Interviewer: The target is SLC10 from Taeniidae, possibly just one domain of it: MVVIRRYLSLFLMGISLDAGNLPPLWAALKVRCCNSREFRGYFCGASDGSGGGCDNSDLALCSIPEGKIIFVCGWSVEEVDVLADYPPLPTEVKSQLEEIYASVVKAEVELSRANSLDLRRKLVLRHFGPFAAKAEEDGKVVLYDGVVTVLPPYLPSSCQGTNAMVLQKVQNALLQIDELN

The starting design is a 65-residue minibinder: GADELARRIQRAAGLDLVRISVERPSDDDTIYRYLDRRSGDILSLVFYRGRPQAPVFDLAEFHNQ

Where do they meet?

Designer: The binder's fourth strand pairs with the target backbone at Ile69, Phe71 and Cys73. One end lies near target Asn35, Arg37 and Trp75, the other near a target helix carrying Ile4, Tyr7 and Leu10. All structures and binding outcomes here are computed, and none is measured.

Interviewer: What does Q53R, in that fourth strand, do?

Designer: It is predicted to bind far worse. Binder Gln53 hydrogen-bonds to target Asn35 and Arg37 and pairs its backbone with Cys73. With arginine, no reliable binding pose emerges, plausibly because a longer, positive side chain is unwelcome beside Arg37. The starting design remains the incumbent, our running best.

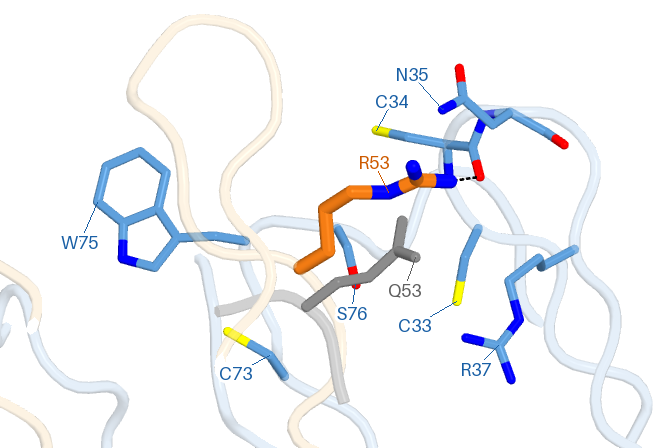
Q53R near target Asn35, Arg37 and Cys73, with the old side chain gray, the new one orange and target residues blue. Each close-up shows one of several predicted models, with close polar atoms joined by dashes; the discussion ignores those that don't recur across predictions.

Interviewer: And P52S, next door?

Designer: Predicted binding is reduced, so proline stays. Binder Pro52 makes a backbone hydrogen bond to target Trp75. With serine, that bond goes, the binder sits differently, and the residue only grazes target Cys34. Serine may be too flexible to hold this stretch in place.

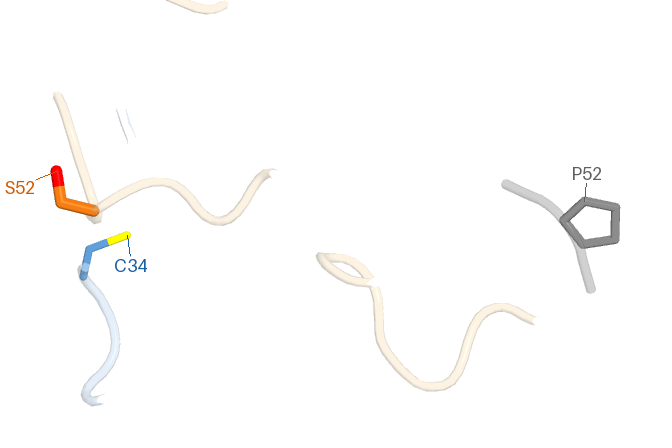
P52S near target Cys34, with the old binder overlaid on the new pose.

Interviewer: What about P55I, further along the strand?

Designer: This variant is predicted to bind better and becomes the incumbent. Both residues rest against target Phe71 and pair with its backbone, so the contacts don't explain the gain. Isoleucine probably suits a strand better, being branched near the backbone and having the amide hydrogen proline lacks.

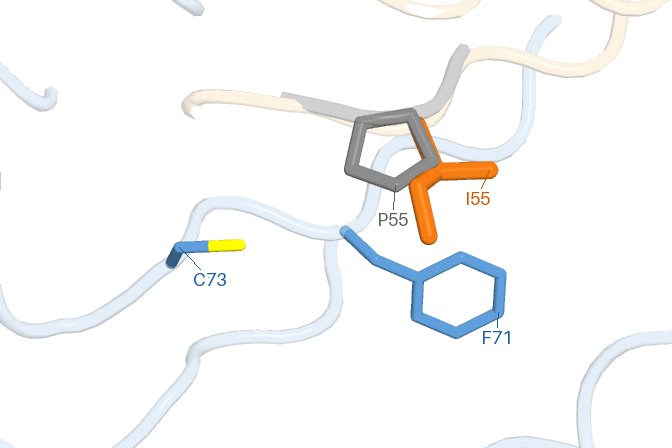
P55I beside target Phe71 and Cys73.

Interviewer: How does Y48Q with I55T compare?

Designer: Predicted binding is about the same, and neither is kept. In the binder's third strand, Gln48 retains tyrosine's contacts with target Asn35 and Trp75, loses Cys34 and adds a hydrogen bond to Asn35. Thr55, also branched, preserves the Phe71 contacts. The polar pair seems tolerated, though the separate effects could cancel.

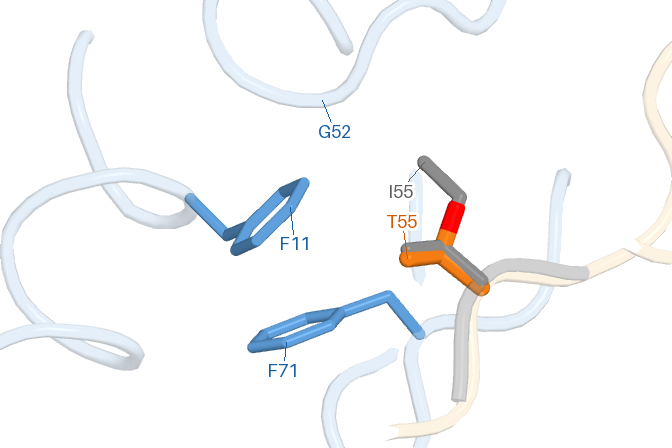
I55T among target Phe11, Gly52 and Phe71.

Interviewer: And V46F, also in the third strand?

Designer: The predicted effect is neutral, so valine stays. Either binder side chain leans on target Arg37, and the larger ring finds no additional partner.

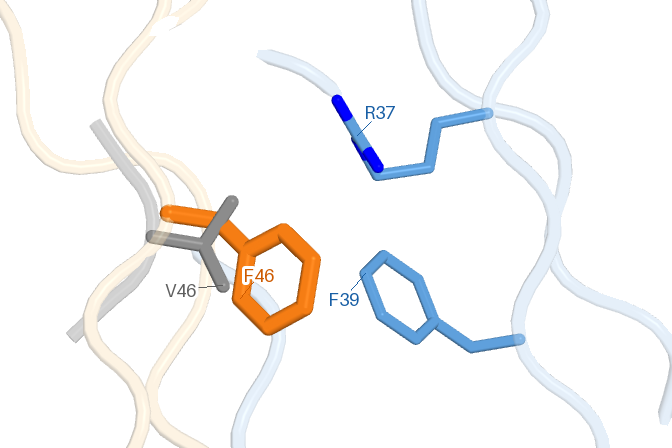
V46F near target Arg37 and Phe39.

Interviewer: What happens with F57W in the fourth strand?

Designer: Predicted binding is essentially unchanged, and the incumbent stands. Binder Phe57 contacts target Tyr7 and Phe71. Tryptophan exchanges those for Arg6, Leu10 and Ile69, keeping the backbone bond to Ile69. Binder Ile9, Ala13 and Leu15 lose contacts with the target helix, so the extra bulk seems merely to redistribute the packing.

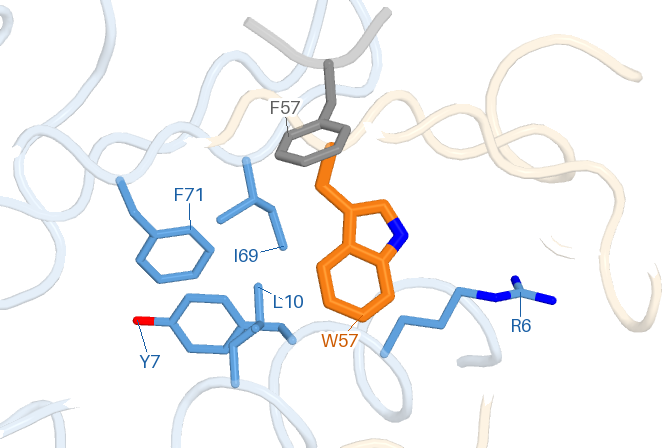
F57W among target Arg6, Tyr7, Leu10, Ile69 and Phe71.

Interviewer: And its neighbor, with D58E?

Designer: It is predicted to bind about as well, and is dropped. In the incumbent, binder Asp58 forms a salt bridge with target Lys68. The longer glutamate still touches Lys68 but loses the bridge, which suggests that this charge pair contributes little.

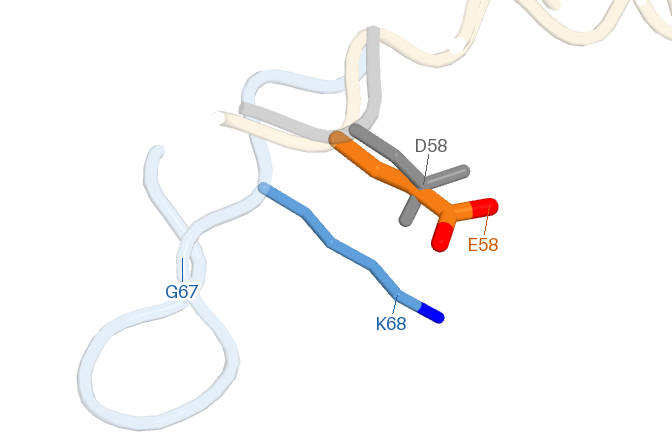
D58E beside target Gly67 and Lys68.

Interviewer: What does P52V do?

Designer: Predicted binding is improved, making this the incumbent. Binder Val52 keeps the backbone bond to target Trp75, while in the binder's first helix Ala12 replaces Ile9 against target Leu10. Valine favors strands and is more constrained than serine, so it may support the local backbone shape.

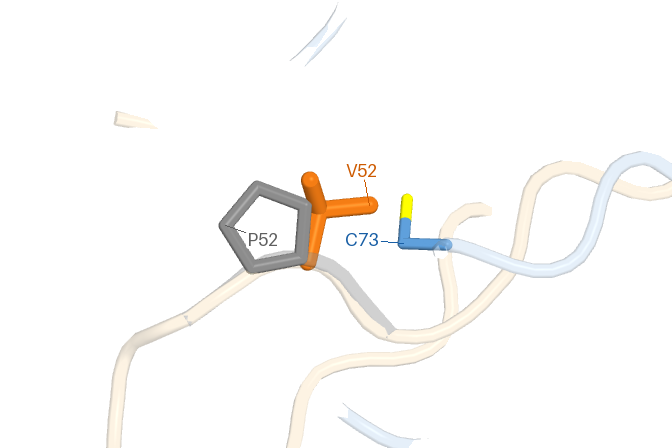
P52V near target Cys73.

Interviewer: And R51K, just before it?

Designer: There is no clear change in predicted binding, so arginine stays. Both binder residues lie against target Trp75, and binder Gln53 now touches that ring too. Either long, positive side chain appears adequate.

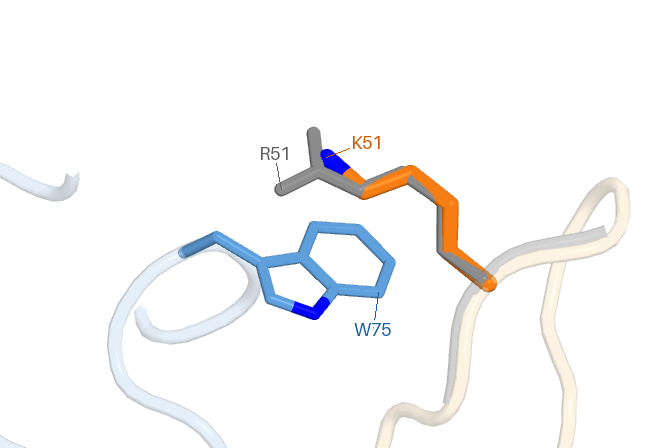
R51K beside target Trp75.

Interviewer: How about A12L in the first helix?

Designer: Predicted binding holds level, and the substitution is left out. Leucine touches target Leu10 just as alanine does, while binder Ala13 loses target Tyr7. More hydrophobic bulk brings no evident benefit here.

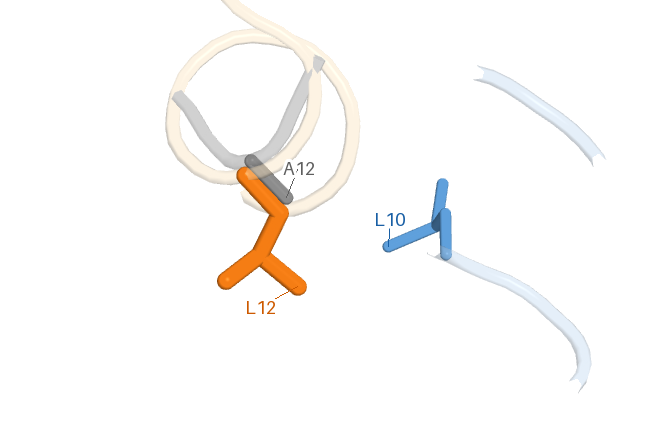
A12L beside target Leu10.

Interviewer: What about L59V together with F62S?

Designer: The predicted effect is negative, so both are discarded. Binder Leu59, in the loop after the fourth strand, nestles against target Ile4, Tyr7, Gly67 and Ile69. Valine keeps the backbone bond to Gly67 but packs only against Val3. In the binder's second helix, Phe62 covers target Ile4 and Gly67, whereas serine makes no lasting contact. Lost hydrophobic coverage is the likely cost, though neither substitution can be singled out.

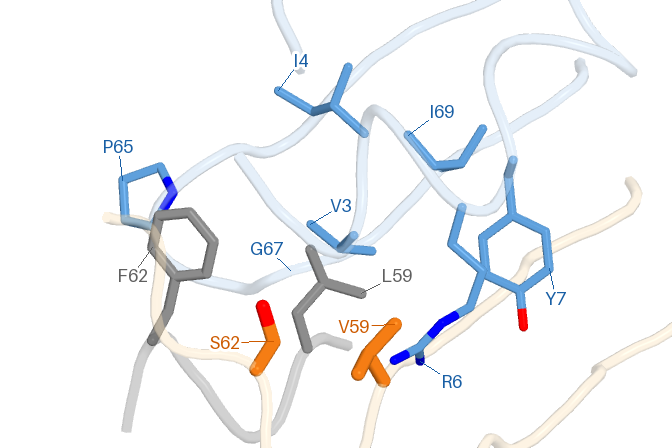
L59V and F62S near target Val3, Ile4, Tyr7, Gly67 and Ile69.

Interviewer: And F62Y by itself?

Designer: It is predicted to bind much like the incumbent, which stays. Binder Tyr62 still covers target Gly67 but loses Ile4. Either aromatic ring seems to serve, with nothing gained from the hydroxyl.

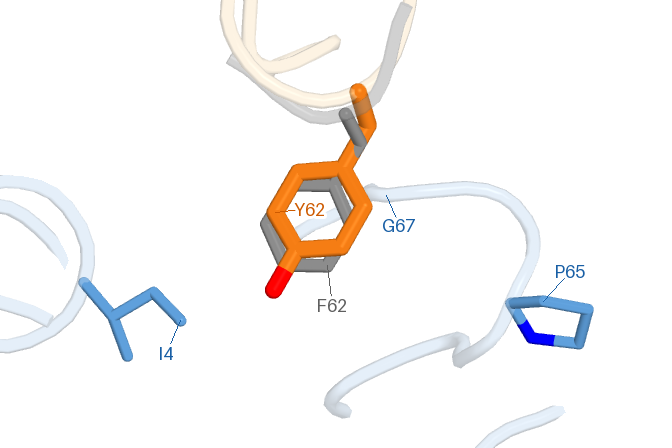
F62Y near target Ile4, Pro65 and Gly67.

Interviewer: What does A54Y do in the middle of the fourth strand?

Designer: The variant is predicted to bind worse, so alanine stays. Binder Ala54 touches target Phe39. Tyrosine keeps that contact and adds packing and a hydrogen bond with Arg37. Other contacts shift too, and binder Ala12 and Ala13 lose their hold on the target helix. Perhaps the large ring disturbs how the binder sits, outweighing its local gains.

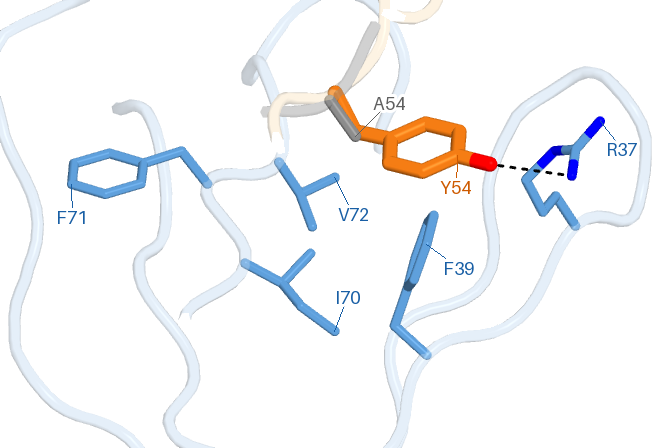
A54Y near target Arg37, Phe39 and Ile70.

Interviewer: How does F57V with D58S fare?

Designer: The predicted effect is positive, and both join the incumbent. Binder Val57 keeps target Tyr7 and the backbone bond to Ile69, trading Phe71 for Phe11. Ser58 only brushes target Gly67 and Lys68. Meanwhile, binder Asp41 and Leu43 settle against target Tyr7 and Leu15 reaches Arg6, although Ala12 and Ala13 each lose a helix contact. Smaller side chains may let the surfaces fit more closely, but the credit belongs to the pair.

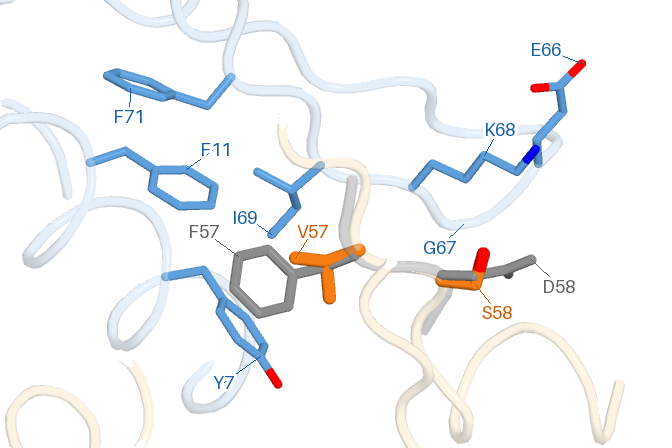
F57V and D58S near target Tyr7, Phe11, Lys68, Ile69 and Phe71.

Interviewer: And D29L with I55K?

Designer: Predicted binding is reduced, and neither is kept. Asp29, in the binder's second strand, has a hydrogen bond to target Asn35 and a salt bridge to Arg37, while leucine scarcely reaches either. Binder Lys55 retains the Phe11 and Phe71 contacts, adding a hydrogen bond to target Gly52's backbone and a salt bridge to target Asp58. Binder Asp41 and Leu43 lose their packing against Tyr7. The cost could come from removing aspartate's polar bonds, placing a charge among aromatic rings, or both.

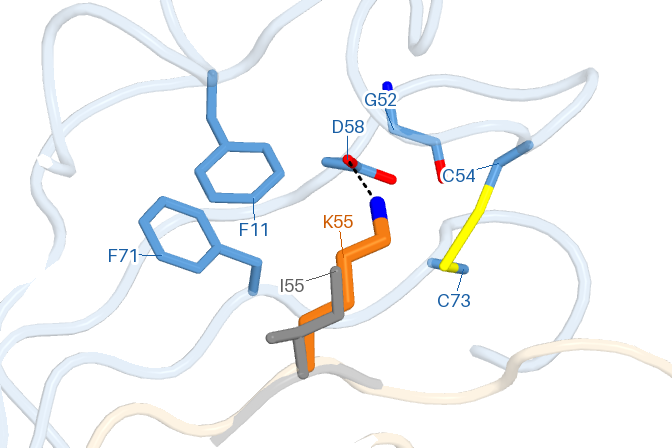
I55K near target Phe11, Gly52, Asp58 and Phe71.

Interviewer: Which design is best overall?

Designer: The one carrying P52V, P55I, F57V and D58S. It is predicted to bind far better than the start, with a confidently modelled interface. Its sequence is: GADELARRIQRAAGLDLVRISVERPSDDDTIYRYLDRRSGDILSLVFYRGRVQAIVVSLAEFHNQ

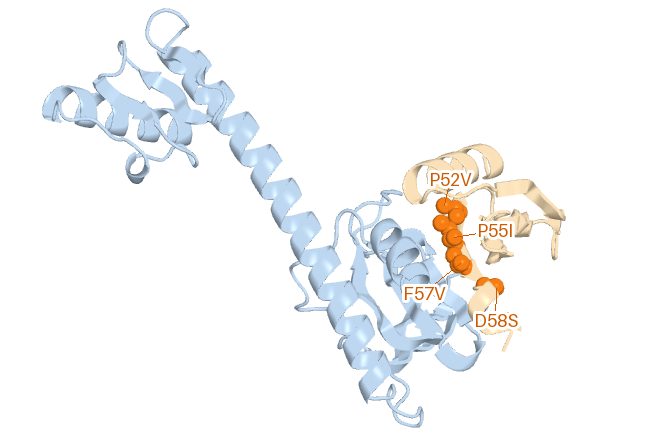
The final complex, with the target pale blue, the binder pale orange and side chains that differ from the start as orange spheres.

Interviewer: So what does this target want from a binder?

Designer: The predictions favor a strand paired with target Ile69, Phe71 and Cys73, flanked by backbone bonds to Gly67 and Trp75. Along that binder strand, they favor branched hydrophobic residues at 52 and 55, glutamine at 53, a small residue at 54, and valine at 57 together with serine at 58.

At one end, the favored design keeps binder Asp29 facing target Asn35 and Arg37, with Tyr48 and Arg51 against Trp75. At the other, binder Leu59 and an aromatic residue at 62 cover the patch around target Ile4 and Gly67, while binder Asp41 and Leu43 meet Tyr7.

The predictions argue against arginine at binder position 53, serine at 52, tyrosine at 54, shrinking 59 and 62 together, and combining D29L with I55K. Extra bulk at 12, 46 or 57 brings no predicted gain.